The target was a phage tail protein from Micromonospora.

Target sequence: MTADGGVLDGFRIGYLPDGVGAEVSDFASEWEEVRFATRVWERQVPDGYRVDLRVHVLRGERLADLAALRDFLAGYHEGAPEGWLLNDFVHGEVAGLHDNAQAFWLVEPGVGVNVLVEPEMLDGAALLSIASAVVPEHG

Starting minibinder sequence: MITIEEALAIVSKSGKPTPEEFREAFIEAFQELGVSEEEAEEMYRDFVEENPGLGGEKAILAFLSALRRYLPENQ

This is the structural model for those sequences.
Amino acid sequence: MTADGGVLDGFRIGYLPDGVGAEVSDFASEWEEVRFATRVWERQVPDGYRVDLRVHVLRGERLADLAALRDFLAGYHEGAPEGWLLNDFVHGEVAGLHDNAQAFWLVEPGVGVNVLVEPEMLDGAALLSIASAVVPEHG
Amino acid sequence: MITIEEALAIVSKSGKPTPEEFREAFIEAFQELGVSEEEAEEMYRDFVEENPGLGGEKAILAFLSALRRYLPENQ
Repeated sequence: MTADGGVLDGFRIGYLPDGVGAEVSDFASEWEEVRFATRVWERQVPDGYRVDLRVHVLRGERLADLAALRDFLAGYHEGAPEGWLLNDFVHGEVAGLHDNAQAFWLVEPGVGVNVLVEPEMLDGAALLSIASAVVPEHG
Repeated sequence: MITIEEALAIVSKSGKPTPEEFREAFIEAFQELGVSEEEAEEMYRDFVEENPGLGGEKAILAFLSALRRYLPENQ
């Protein structure tokens, strides 16, 4: 059975809920010595396009543990680490963190995944369902 | 003429561009599409008026949305 979100930089995106936007774009980027592989799902709206879902696969030596990934993402998304209210979750056998708009976990030192949703379109349960289904491509 | 993906790659080179980095990349992307620097700067000014205060990843995403509106299908 083919995965619904396809493969991104070695990870299968195994589940997309109904209604996620059909316009898919990929791009690669780099910031602060971390390389990103990003997939964006957009839906057409009367005055343009809006992003429903983003998935980042992040690779860089500075991502040594979950706390380093959290701090990196706080800077990347312009959030305040001390004011960022995050809940624990478990992704497979590793610890991750999430709020209502995003989830992230460290696959191994140097490799992280970040899933983000538009909260008006995808709720927290959908976020966690999507995140839980992002797994290494047949490891 | 470059594709949507190639234009996006120019703008997304930095995952979190400063406003200055974004402006330079925006202009470069449209120059690669065959637009003069002067015309690209005018397009950038129009883009900023429609998307005030954007920076970082949000600017890249807004550029992607604008690119889909400006380029015909098959780009």

All structures described here were predicted, and every binding outcome was inferred from them rather than measured.

## Step 1: Position 15

Gly15→Ala, in a binder loop, improved predicted binding. Glycine had made backbone hydrogen bonds to the target's Glu30 and Tyr76. Alanine kept these and also rested against the target's Phe36 and Tyr76, so its methyl group probably filled a small hydrophobic space. Nearby, binder Ser12 exchanged a hydrogen bond to target Ala28 for one to Ser29. This variant became the incumbent, the best design so far and the basis for further replacements.

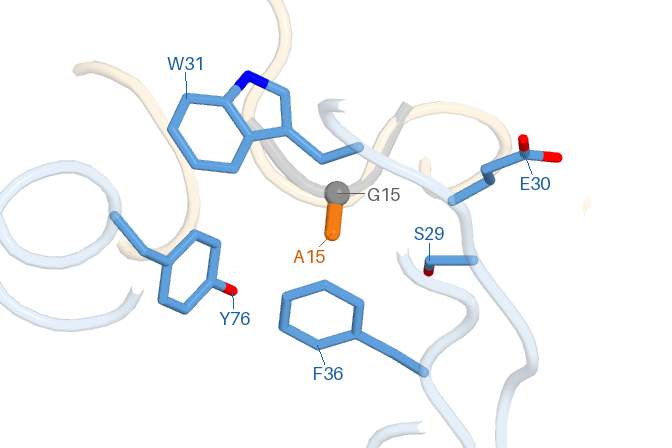
Gly15→Ala, with the old residue in gray, the new in orange, and target residues including Glu30, Phe36 and Tyr76 in blue. In every panel, a dashed line is a polar contact in that particular model; the discussion ignores those that don't recur across predictions.

## Step 2: Positions 12 and 55

Ser12→Ala/Gly55→Glu was predicted to be advantageous and was carried forward. In the binder's first helix, Ala12 lay against target Phe27 and bonded through its backbone to Ser29, just as serine had. Loop residue Gly55 had lacked a stable partner, and glutamate brought a like charge near target Glu78, normally a liability. The contacts did not explain the gain.

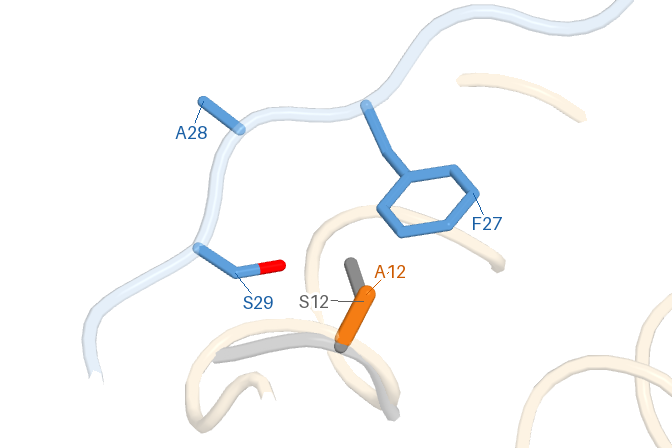
Ser12→Ala beside target Phe27, Ala28 and Ser29.

## Step 3: Positions 12 and 15

With Ala12→His/Ala15→Trp, predicted binding fell sharply, and the incumbent was kept. The variant could not be placed reliably on the target. Ala12 had fitted against target Phe27, and Ala15 against target Phe36 and Tyr76, so either new ring may have lacked room.

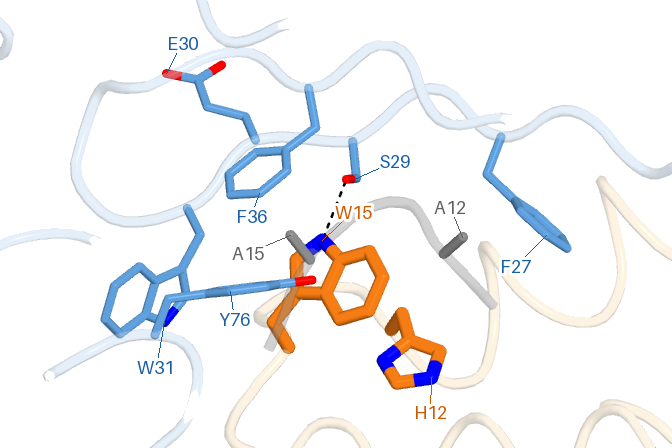
Ala12→His/Ala15→Trp with target Phe27, Trp31, Phe36 and Tyr76.

## Step 4: Positions 15 and 65

Ala15→Met/Ser65→Leu was predicted to be severely damaging and was discarded. Methionine reached beyond alanine's partners to target Phe27 and Ser29, but the loop lost hydrogen bonds to target Tyr76 and, from binder Lys16, to Gly75. In the binder's fourth helix, leucine leaned on target Tyr49, whose backbone had been hydrogen-bonded to serine. Added packing apparently failed to repay the lost polar contacts, although neither replacement could be blamed alone.

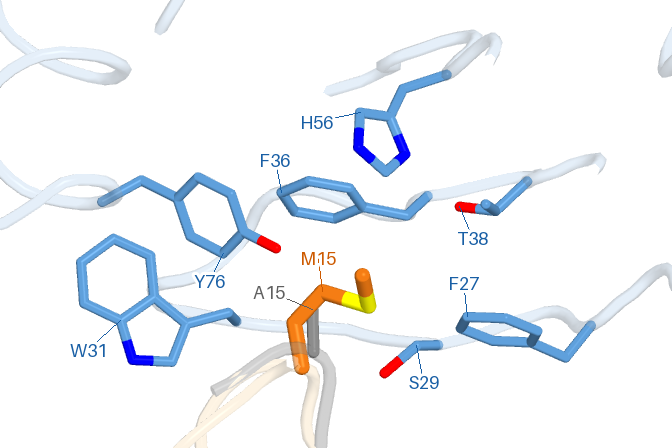
Ala15→Met among target Phe27, Ser29, Phe36 and Tyr76.

## Step 5: Positions 55 and 57

Glu55→Gln/Glu57→Phe greatly reduced predicted binding, leaving the incumbent in place. Glu57, in the fourth helix, had formed a salt bridge with target Arg54 and hydrogen bonds with His56 and Tyr76. A phenyl ring can supply neither kind of bond. The binder shifted, with Phe57 settling against target Phe27, Val40 and Val51 and Gln55 grazing target Tyr49, while binder Leu61 left target Val51 and Arg54. The carboxylate had probably helped hold the helix in register.

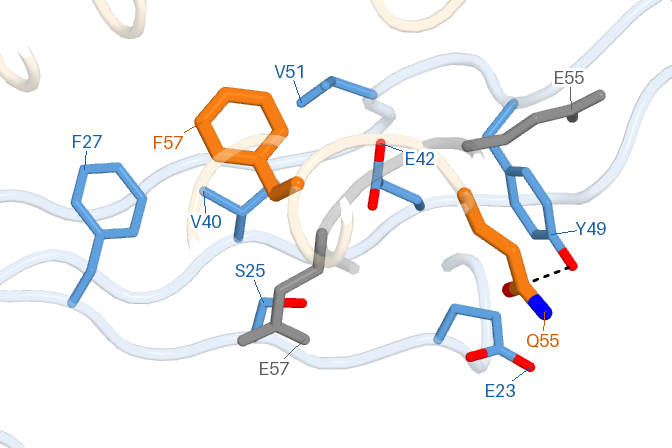
Glu55→Gln/Glu57→Phe near target Phe27, Val40, Tyr49 and Val51, with the old binder superimposed on the new pose.

## Step 6: Positions 61 and 68

Leu61→Gln/Arg68→Pro, both in the fourth helix, caused a large loss of predicted binding and was rejected. No dependable complex emerged. Leu61 had nestled against target Val40, Val51 and Arg54, while Arg68 had formed salt bridges with target Glu23 and Glu42. Glutamine put a polar group at a largely hydrophobic site, and proline removed the charge and could have distorted the helix. Either might have sufficed.

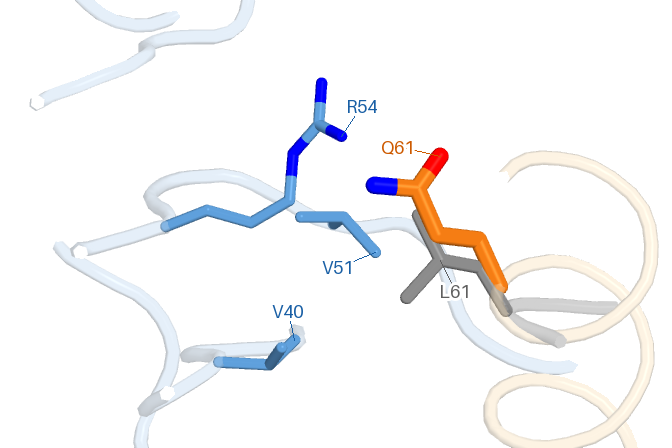
Leu61→Gln beside target Val40, Val51 and Arg54, with the variant superimposed on the earlier pose.

## Step 7: Positions 16 and 57

Predicted binding was much reduced by Lys16→Trp/Glu57→Asn, and the incumbent stood. The binder's placement became uncertain. Its loop residue Lys16 had lain along target Trp31 and Tyr76, bonded to the Gly75 backbone and paired with Glu78. Tryptophan lacked that flexible, charged tip, and the shorter, neutral Asn57 could not form a salt bridge with target Arg54. Both losses plausibly contributed.

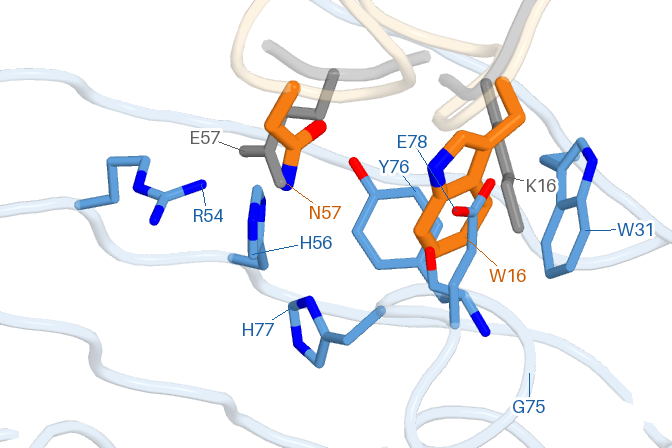
Lys16→Trp/Glu57→Asn overlaid on the earlier pose, near target Trp31, Arg54, His56, Tyr76 and Glu78.

## Step 8: Positions 66 and 72

Predicted binding was improved by Ala66→Leu/Pro72→Arg, and both fourth-helix replacements entered the incumbent. Position 66 had no persistent target contact before or after. Pro72 had also lacked one, but arginine reached out to hydrogen-bond with target Gln44 and Tyr49. Binder Leu64 gained packing against target Val40, as did binder Arg68 against Glu23. The new bonds, perhaps with a more regular helix once proline was gone, offered the likeliest explanation, although Arg72 was not tested alone.

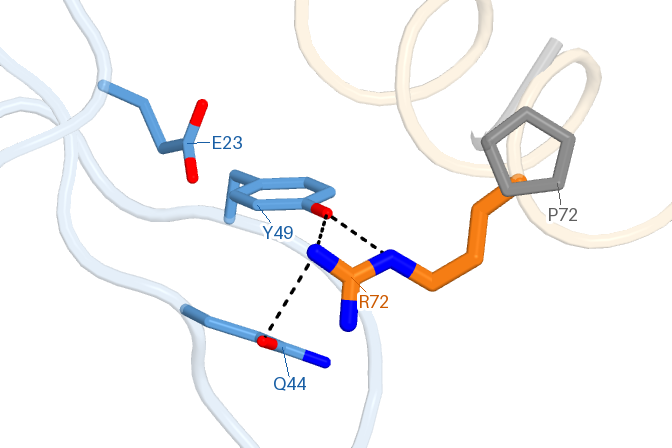
Pro72→Arg with target Glu23, Gln44 and Tyr49.

## Step 9: Positions 57 and 68

Glu57→Leu/Arg68→His was predicted to be highly damaging and was not retained. The modelling found no trustworthy binding arrangement. Leucine could not reproduce glutamate's bonds to target Arg54, His56 and Tyr76. Histidine, shorter than arginine and mostly neutral, was unlikely to span target Glu23 and Glu42 while also bonding to Val24 and Ser25. Charge pairing was thus probably lost toward both ends of the helix.

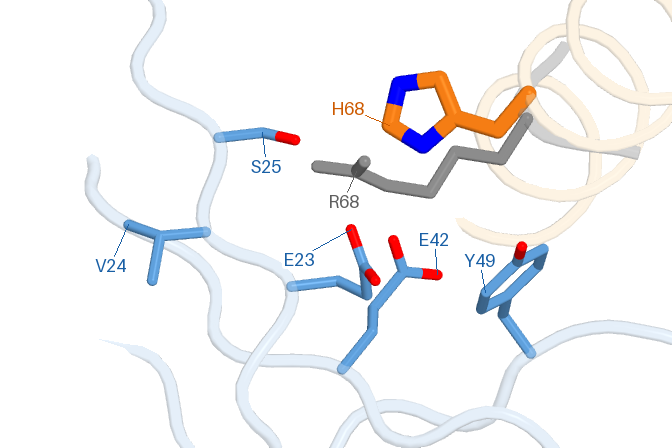
Arg68→His overlaid on the earlier pose, beside target Glu23, Ser25, Glu42 and Tyr49.

## Step 10: Position 15

Ala15→Ile alone reduced predicted binding steeply, so alanine stayed. Isoleucine kept the backbone bond to target Glu30 and touched Phe27, Ser29 and Trp31 as well as Phe36 and Tyr76. However, its backbone no longer bonded to target Tyr76, and binder Ile60 lost contact with target Phe27. The branched side chain seemed to act as a wedge, touching more of the target while spoiling the surrounding fit.

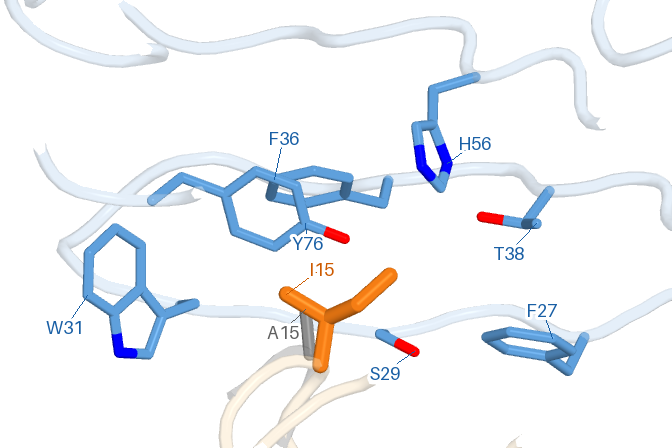
Ala15→Ile among target Phe27, Trp31, Phe36 and Tyr76.

## Step 11: Positions 12 and 14

Ala12→Asn/Ser14→Tyr left predicted binding far below that of the incumbent, which was retained. Asn12 stayed against target Phe27 but bonded to the Ala28 backbone in place of Ser29. Loop residue Ser14 had only brushed target Ser29, Glu30 and Trp31, and tyrosine found no lasting partner. Binder Lys13 lost its backbone bond to target Glu30, and Ala15 lost its packing with target Phe36 and its bond to Tyr76. This loosening of the loop apparently outweighed new contacts from binder Ser65 and Arg68.

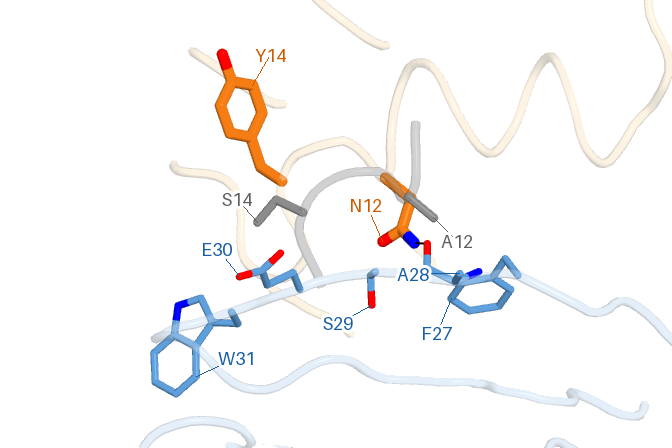
Ala12→Asn/Ser14→Tyr along the target strand from Phe27 to Trp31.

## Step 12: Positions 15 and 64

A large drop in predicted binding followed Ala15→Asp/Leu64→Tyr, which was set aside. No well-defined complex was obtained. Aspartate would have pressed a charge against target Phe36 and Tyr76, where alanine's methyl group had sat. In the fourth helix, tyrosine may have been too bulky for leucine's place against target Ser25, Val40 and Glu42.

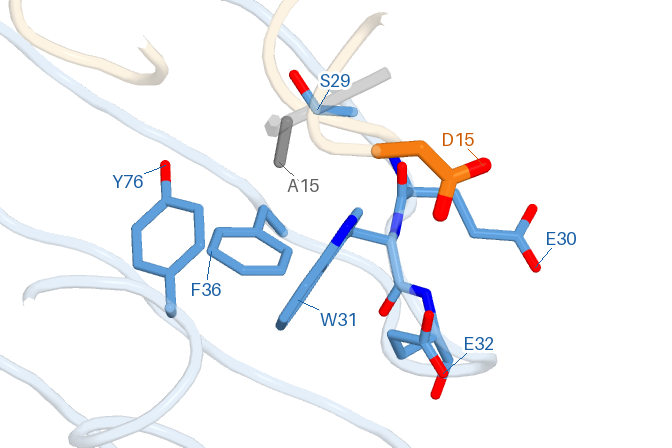
Ala15→Asp superimposed on the earlier pose, near target Glu30, Phe36 and Tyr76.

## Step 13: Positions 15 and 61

Ala15→Arg/Leu61→Lys was predicted to be very damaging, and the incumbent remained. The binding geometry was left unresolved. Both replacements put long, charged side chains where nonpolar ones had fitted, against target Phe36 and Tyr76 in one case and Val40 and Val51 in the other. Burying charge was probably costly, and Lys61 may also have been repelled by target Arg54.

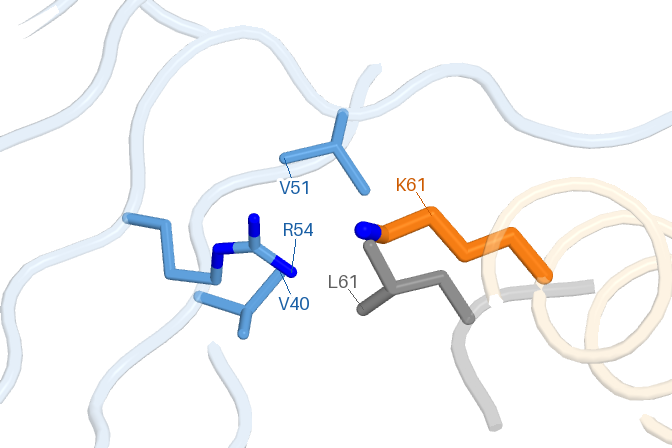
Leu61→Lys with target Val40, Val51 and Arg54.

## Step 14: Positions 13 and 16

The loop replacements Lys13→Gln/Lys16→Asn reduced predicted binding and were not adopted. Gln13 preserved the bond to target Glu30, as a backbone interaction readily allows. Asn16 still touched target Trp31 and Tyr76 but lacked the hydrogen bonds that lysine had made to the backbone of Gly75 and Tyr76. Its shorter reach was the more plausible cause.

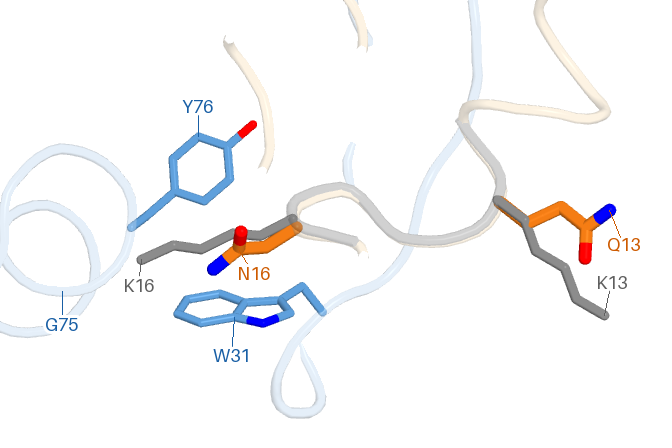
Lys13→Gln/Lys16→Asn with target Trp31, Gly75 and Tyr76.

## Step 15: Position 57

Glu57→Lys was predicted to be severely damaging, so glutamate was kept. The variant had no convincing placement on the target. Reversing the charge would have turned the salt bridge with target Arg54 into a repulsion and removed the hydrogen-bond acceptor for His56 and Tyr76. This lone replacement supported what the paired ones had suggested: the site favored a carboxylate.

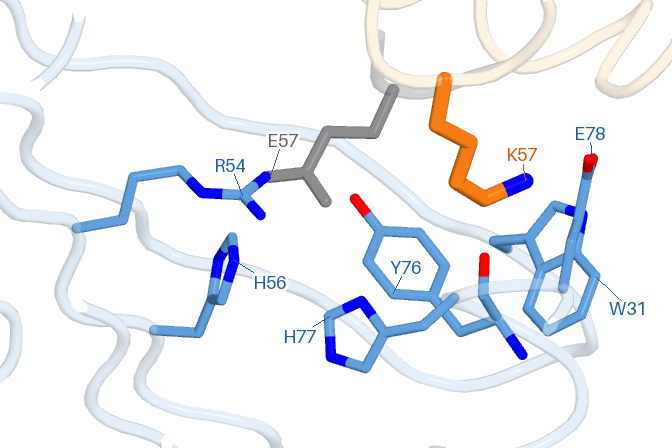
Glu57→Lys near target Arg54, His56 and Tyr76.

## Step 16: Positions 8 and 16

Leu8→Ile/Lys16→Arg left predicted binding essentially unchanged and did not displace the incumbent. In the first helix, isoleucine met target Phe27 as leucine had. Arg16 retained lysine's packing against target Trp31 and Tyr76 and its bond to Gly75. It gained a salt bridge with target Glu78, which the incumbent by then lacked, but lost the bond to the Tyr76 backbone, while binder Arg72 lost its bond to target Tyr49. These conservative replacements appeared to be tolerated because the essential chemistry survived.

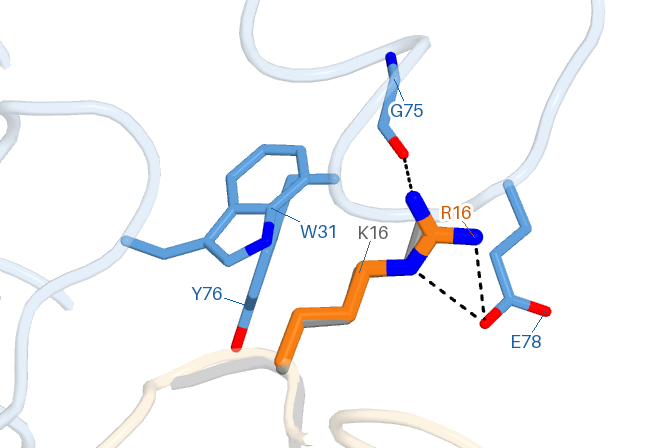
Lys16→Arg beside target Trp31, Gly75, Tyr76 and Glu78.

## Step 17: Position 64

With Leu64→Gln, predicted binding was reduced, and leucine was retained. Glutamine still lay against target Val40 and Glu42 and added hydrogen bonds to Ser25 and Glu42, but binder Leu8 lost contact with target Phe27. The new bonds may not have repaid the cost of taking an amide out of water and giving up leucine's hydrophobic surface.

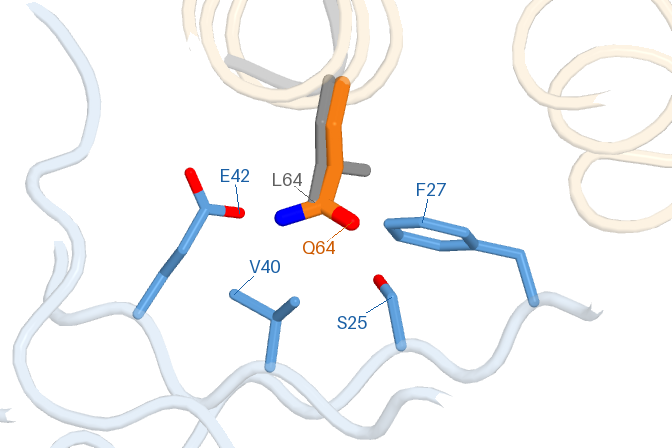
Leu64→Gln with target Ser25, Phe27, Val40 and Glu42.

## The resulting design

The best design was the incumbent from step 8, carrying Ser12→Ala/Gly15→Ala/Gly55→Glu/Ala66→Leu/Pro72→Arg. Its predicted binding was greatly improved over the start, and its interface was modelled with confidence.

Final sequence: MITIEEALAIVAKSAKPTPEEFREAFIEAFQELGVSEEEAEEMYRDFVEENPGLEGEKAILAFLSLLRRYLRENQ

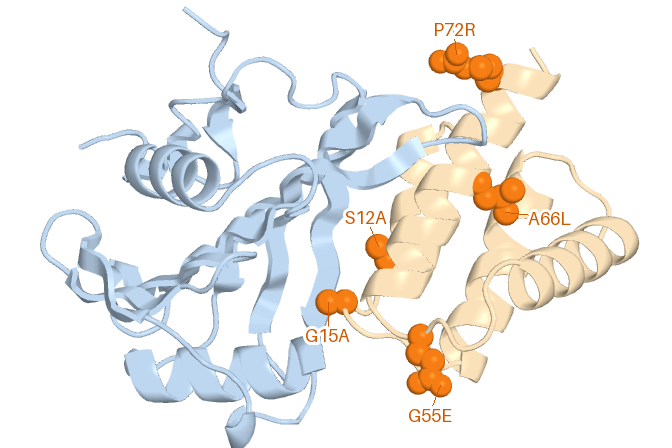
The final complex, with the target in pale blue, the binder in pale orange and side chains that differ from the start as orange spheres.

The predictions favored a binder loop held closely against the target, with positions 13 and 15 bonded through the backbone to target Glu30. Alanine suited position 15 best, beside target Phe36 and Tyr76. Position 16 favored a long, positive side chain, either lysine or arginine. Nonpolar residues at binder positions 8, 12 and 60 covered target Phe27.

Along the fourth helix, the favored pattern was glutamate at 57 for target Arg54, His56 and Tyr76, leucines at 61 and 64 around target Val40, and arginine at 68 for target Glu23 and Glu42. Binder Ser65 and Arg72 supplied hydrogen bonds around target Tyr49. The predictions disfavored anything larger than alanine at 15, loss of the acid at 57 and a polar amide at 64. On the weaker evidence of paired replacements, they also disfavored bulk at 12 and 14, a short side chain at 16, polar or charged residues at 61, and loss of arginine at 68.